Substitutions in an antibody Fv modelled against a PadR-family protein

The surface covered by the binder combines loops with neighbouring helices and strands, and presents basic, acidic and nonpolar side chains. It belongs to a PadR N-terminal domain-containing transcription regulator from Actinomycetes, of which the sequence shown may be a single domain.

Target sequence: MADGNPQLTPAAFQTLLALAKGRAHGYAIMGFVDEVSGGTDRLGPGTLYRTLGRLVADGLVEEAPDASEDQPHDSRRRYYRLTRAGREVAAREAEFLSRLVAVADQAGLLKRAESA

Starting Fv, heavy and light variable domains: VH: EVQLLESGGGLVQPGGSLRLSCAASGFPFSYFRMSWVRQAPGKGLEWVSSITEVEGTTYYADSVKGRFTISRDNSKNTLYLQMNSLRAEDTAVYYCARMPLGLDKNPAQRPVWGQGTTVTVSS VL: QAVLTQPASLSASPGASASLTCTLRSGIRVGFNPVYWYQQKPGSPPQYLLRYLTDSNKQQGSGVPSRFSGSKDASANAGILLISGLQSEDEADYYCMIDHRFGYVFGGGTKLTVL

Binder residues are labelled heavy or light and numbered sequentially along each chain, not by an antibody convention. All structures, and every gain, loss or lack of change, are computational estimates rather than measurements. Each variant is compared with the parent sequence, meaning the best design up to that point. Initially this is the starting Fv, which cannot be placed on the target with confidence.

Light F102→L, in CDR-L3, is neutral in the calculation. The leucine only grazes target R87, and without a reliable starting pose there are no phenylalanine contacts to compare. The substitution is not retained.

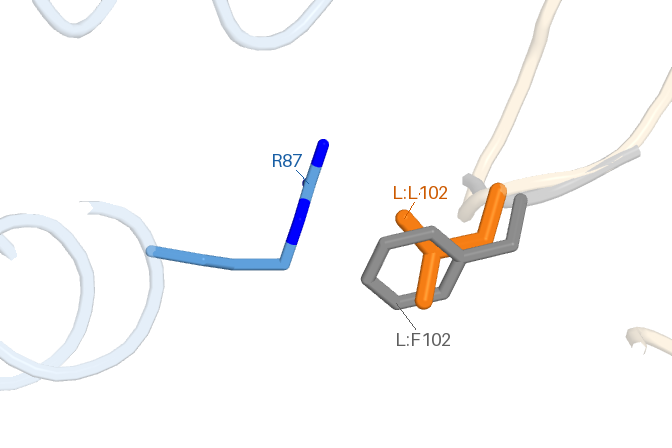
Light F102→L beside target R87, with the old side chain in gray, the new one in orange and the target in blue. Each close-up shows one of several predicted models, with close polar atoms joined by dashes; the text follows the consensus of the predictions, so the two can differ.

Light L53→F, in CDR-L2, is favored by the calculation. The Fv now has a defined pose, in which the new ring rests against target F32 and E35 on a helix. Phenylalanine offers a broader, flatter surface than leucine, which plausibly suits an aromatic neighbour and the aliphatic part of a glutamate. This variant becomes the parent sequence.

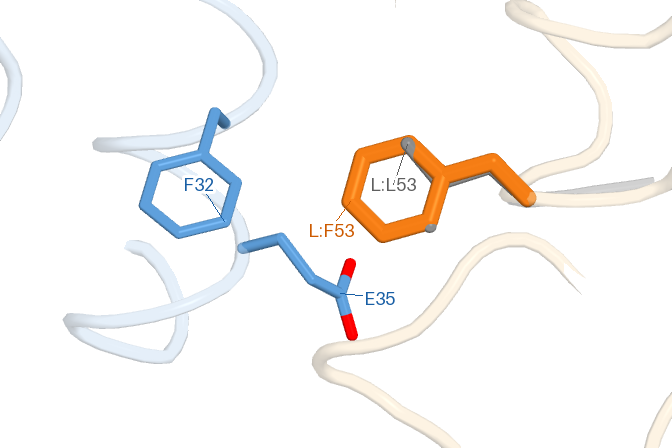
Light L53→F with target F32 and E35.

Light D99→N, in CDR-L3, is disfavored. In the parent sequence the aspartate lies against target K21 and forms a salt bridge with it, whereas the variant has no dependable placement. Asparagine preserves the approximate shape but removes the charge, so the charge pairing appears to matter. Light D99 is kept.

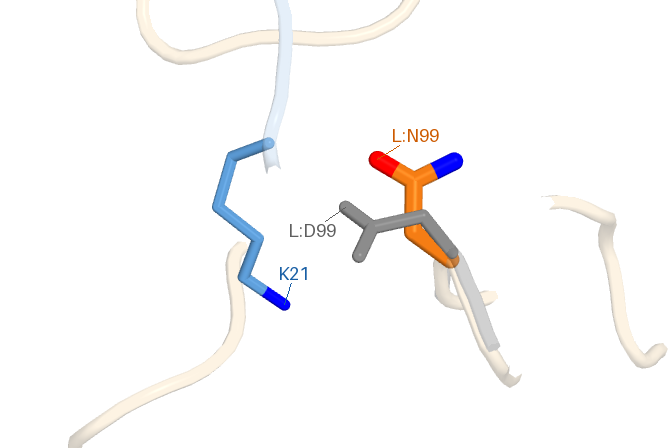
Light D99→N with target K21.

For light F32→E, in CDR-L1, the calculation is strongly unfavorable. The phenylalanine makes a nonpolar contact with target V36, and with glutamate the pose becomes uncertain. A carboxylate beside valine would shed water without gaining a polar partner, and repulsion from nearby target E35 may add to the cost. The phenylalanine stays.

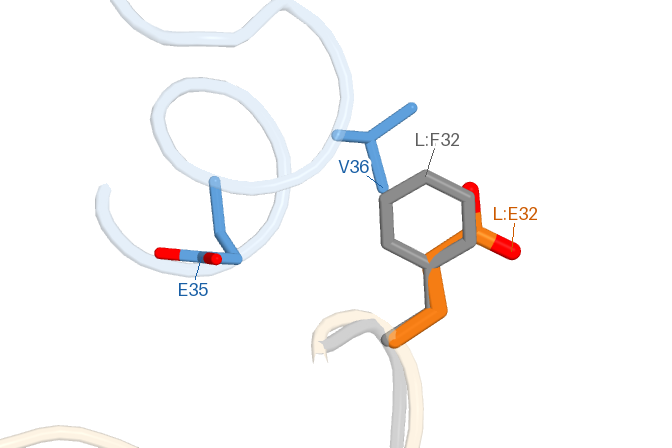
Light F32→E, superimposed on the parent pose, with target E35 and V36.

Light G31→R in CDR-L1, combined with light F102→L, leaves the ranking essentially unchanged. Where glycine only brushes target E35, arginine forms a salt bridge, and light F32 also comes to lie against that glutamate. Meanwhile, the packing of light F102 against target R87 is lost, and leucine finds no lasting partner. These changes may offset one another, or each may matter little. Neither substitution is carried forward from this variant.

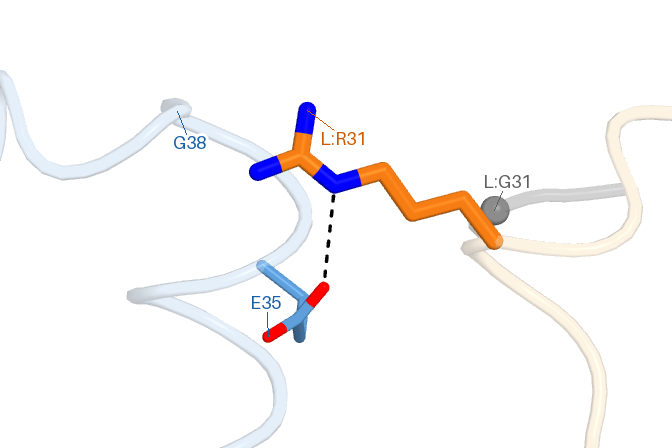
Light G31→R with target E35 and G38.

Heavy Y31→M, in CDR-H1, is neither favored nor disfavored. Methionine preserves the tyrosine's packing against target P65 and A67, although the backbone hydrogen bond to target R23 is no longer seen. This loop contact does not seem to require an aromatic ring. The parent sequence is unchanged.

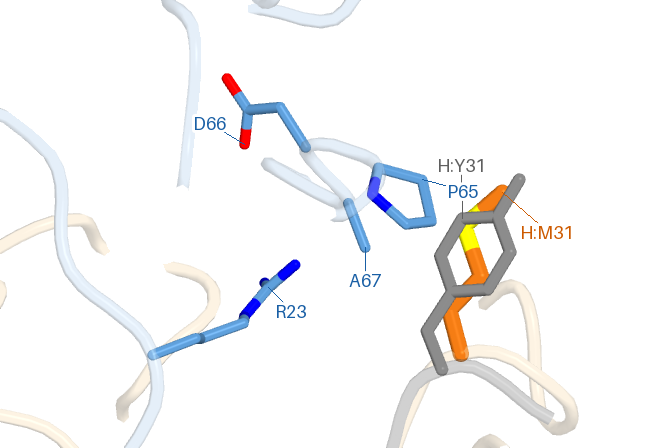
Heavy Y31→M with target R23, P65, D66 and A67.

Heavy D104→Y, in CDR-H3, is strongly disfavored by the calculation. The aspartate sits against target Y79 and hydrogen-bonds to it, while the tyrosine variant cannot be positioned reliably. Both the loss of the carboxylate and the added bulk could be responsible, and this variant does not separate them. The aspartate is retained.

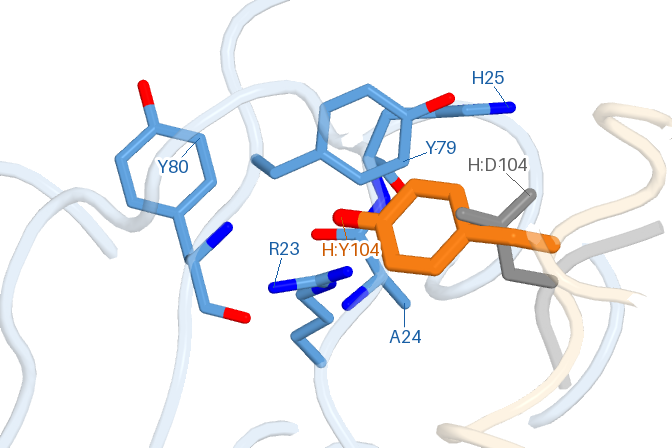
Heavy D104→Y, superimposed on the parent pose, with target R23, A24, H25, Y79 and Y80.

At the adjacent position, heavy L103→V is disfavored. Leucine contacts target A18, K21 and F32; valine keeps K21 and F32 but exchanges A18 for A28. Both side chains are hydrophobic, so the difference probably lies in reach and shape, with the shorter, β-branched valine filling this patch less well. Leucine remains in place.

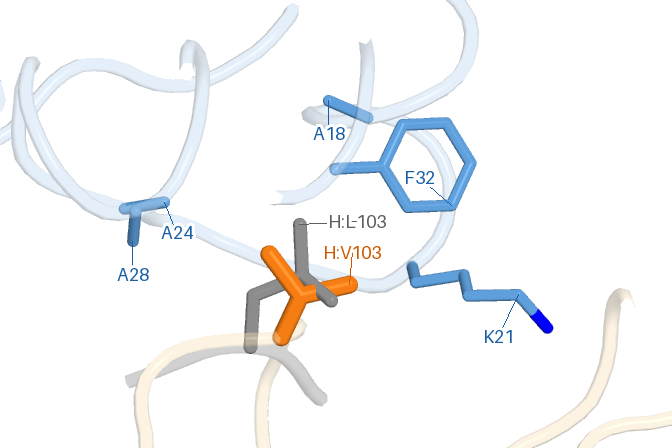
Heavy L103→V with target A18, K21, A24, A28 and F32.

Heavy K105→D, a charge reversal in CDR-H3, is favored by the calculation. The lysine has no persistent partner, and the aspartate makes only marginal contact with target H25. Next to it, however, heavy D104 gains a salt bridge with target R23, while packing is lost between heavy L103 and target K21 and between light F102 and target R87. The direct contact explains little, but an acidic loop plausibly suits this arginine-rich region better. The substitution joins light F53 in the parent sequence.

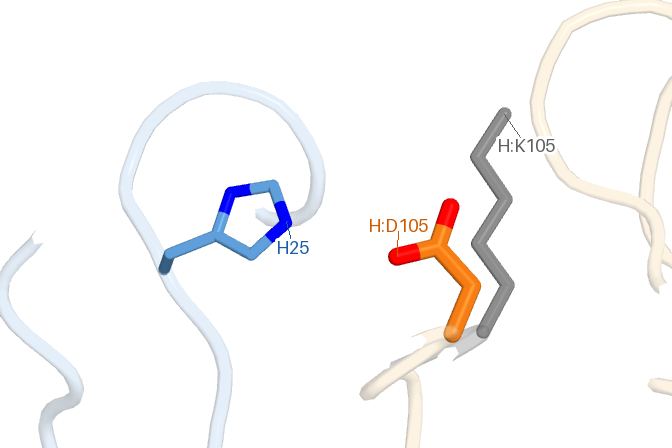
Heavy K105→D with target H25.

Heavy F32→W and heavy R33→D, made together in CDR-H1, are disfavored by a wide margin. The original residues touch the target only lightly, at A67 and K21 respectively, yet the variant has no well-defined pose. Such slight contacts do not account for so large an effect. The pair may help to shape the binding loops, but the loss cannot be assigned to either substitution, and both are discarded.

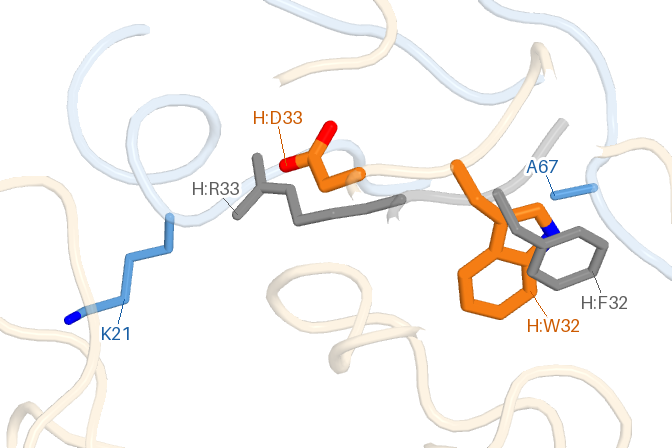
Heavy F32→W and heavy R33→D with target K21 and A67.

Pairing heavy Q109→S in CDR-H3 with light F102→L gives a variant that the calculation favors. Serine, like glutamine, only skims target R23 and A67, and neither side chain at light 102 holds a consistent contact. The gains appear elsewhere: heavy Y31 makes a backbone hydrogen bond to target R23, heavy L103 meets target A24, and heavy A108 meets target A67. A smaller residue at heavy 109 may let the loop settle closer. Although the earlier variants containing light F102→L are neutral, neither substitution is tested alone in this background, so the credit belongs to the pair. Both enter the parent sequence.

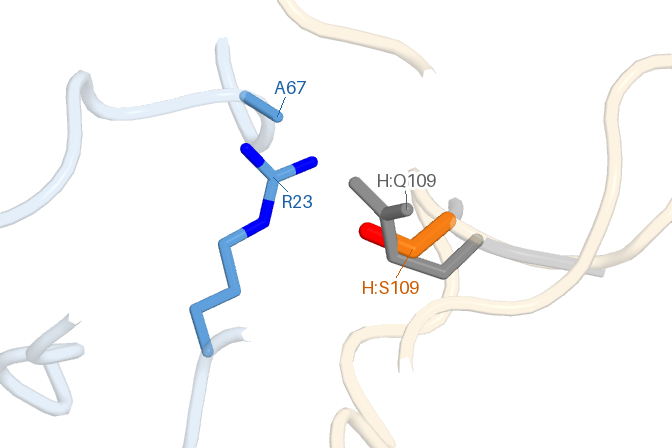
Heavy Q109→S with target R23 and A67.

Heavy D104→N is strongly disfavored. In the current parent sequence, the aspartate lies against target R23 and Y79 and engages R23 through both a salt bridge and a hydrogen bond between backbones. With asparagine, confidence in the pose is lost. Since a similarly sized amide and a bulky tyrosine both fare very poorly, the carboxylate itself is the likely requirement, and it is kept.

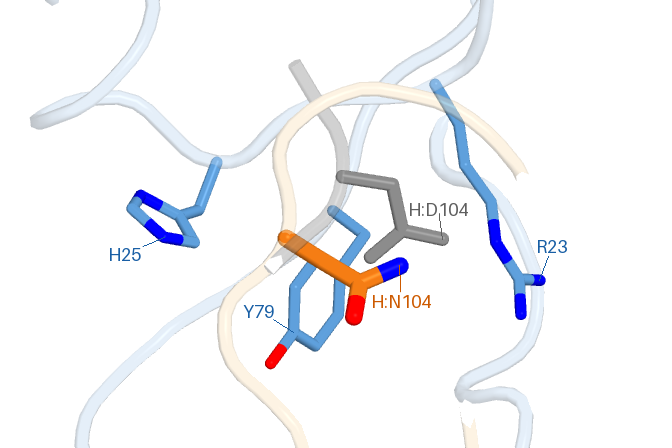
Heavy D104→N with target R23, H25 and Y79.

Heavy N106→F, also in CDR-H3, is disfavored by the calculation. Either side chain rests on target Y79, but contacts shift elsewhere. Heavy L101 gains packing against target K21, light F32 does so against target E35, and light D99 forms a salt bridge with target K21. In exchange, heavy E55 loses its packing against target R84, as does heavy A108 against target A67. The larger ring may tilt the Fv toward one side of the site at the expense of the other. Asparagine is retained.

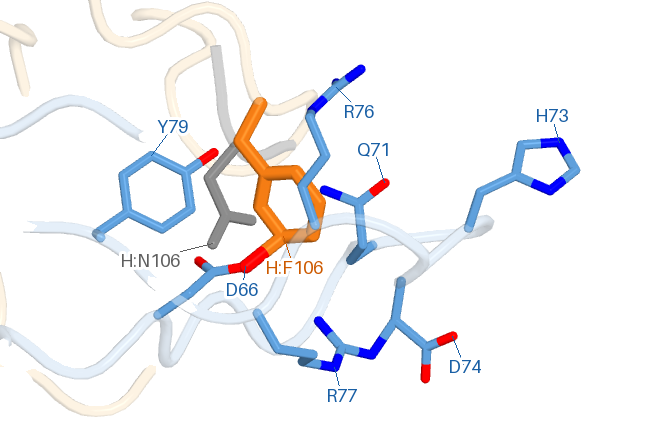
Heavy N106→F with target Y79 and nearby residues, including D66, H73 and R77.

Heavy Y31→T, in CDR-H1, is favored. Threonine keeps the backbone hydrogen bond to target R23 and the packing against target P65, but gives up target D66 and A67. Heavy P28 now lies along target A67, S68 and E69, while heavy L103 loses target A24. A short side chain may allow CDR-H1 to approach this target loop more closely, which would also fit the neutral result with the longer methionine. The substitution is carried forward.

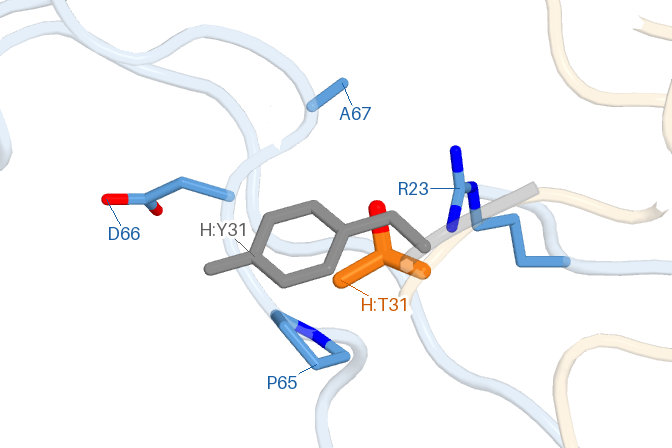
Heavy Y31→T with target R23, P65, D66 and A67.

The best design of the series carries heavy Y31→T, K105→D and Q109→S together with light L53→F and F102→L. The calculation strongly favors it over the starting Fv, and its interface is predicted with confidence.

Final Fv: VH: EVQLLESGGGLVQPGGSLRLSCAASGFPFSTFRMSWVRQAPGKGLEWVSSITEVEGTTYYADSVKGRFTISRDNSKNTLYLQMNSLRAEDTAVYYCARMPLGLDDNPASRPVWGQGTTVTVSS VL: QAVLTQPASLSASPGASASLTCTLRSGIRVGFNPVYWYQQKPGSPPQYLLRYFTDSNKQQGSGVPSRFSGSKDASANAGILLISGLQSEDEADYYCMIDHRLGYVFGGGTKLTVL

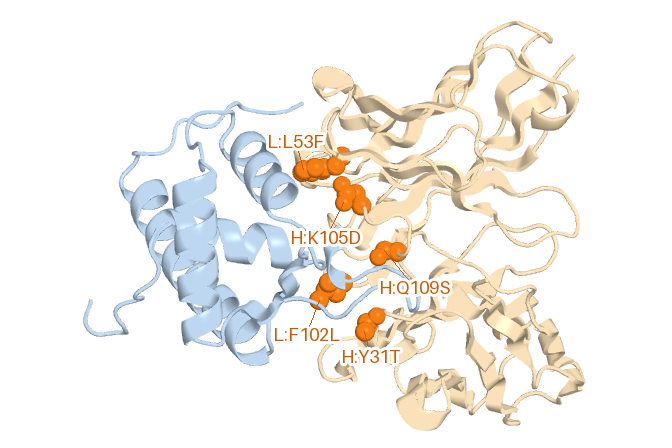
The final complex, with the target in pale blue, the binder in pale orange and side chains that differ from the start as orange spheres.

Against this target, the predictions favor a CDR-H3 with a hydrophobic residue followed by acidic ones. In the final model, heavy L103 covers target A18, A28 and F32, and heavy D104 pairs with target R23. Heavy D105 forms a salt bridge with target R77 and hydrogen-bonds to target H25 and Y79. The backbones of heavy G102 and D104 bond to those of target K21 and R23, respectively. Compact polar residues are preferred around this core: heavy N106 against target Y79, heavy T31 against target P65 and, less certainly, heavy S109, which hydrogen-bonds to target R23.

On the light chain, the predictions favor phenylalanines at positions 32 and 53 against the helix bearing target F32, E35 and V36, and an aspartate at position 99 beside target K21. Light L102 also reaches that lysine in the final model, but shows no benefit on its own. The changes to avoid are removing the charge from heavy D104 or light D99, making light F32 acidic, shortening heavy L103, placing a bulky ring at heavy 106, and combining heavy F32→W with R33→D.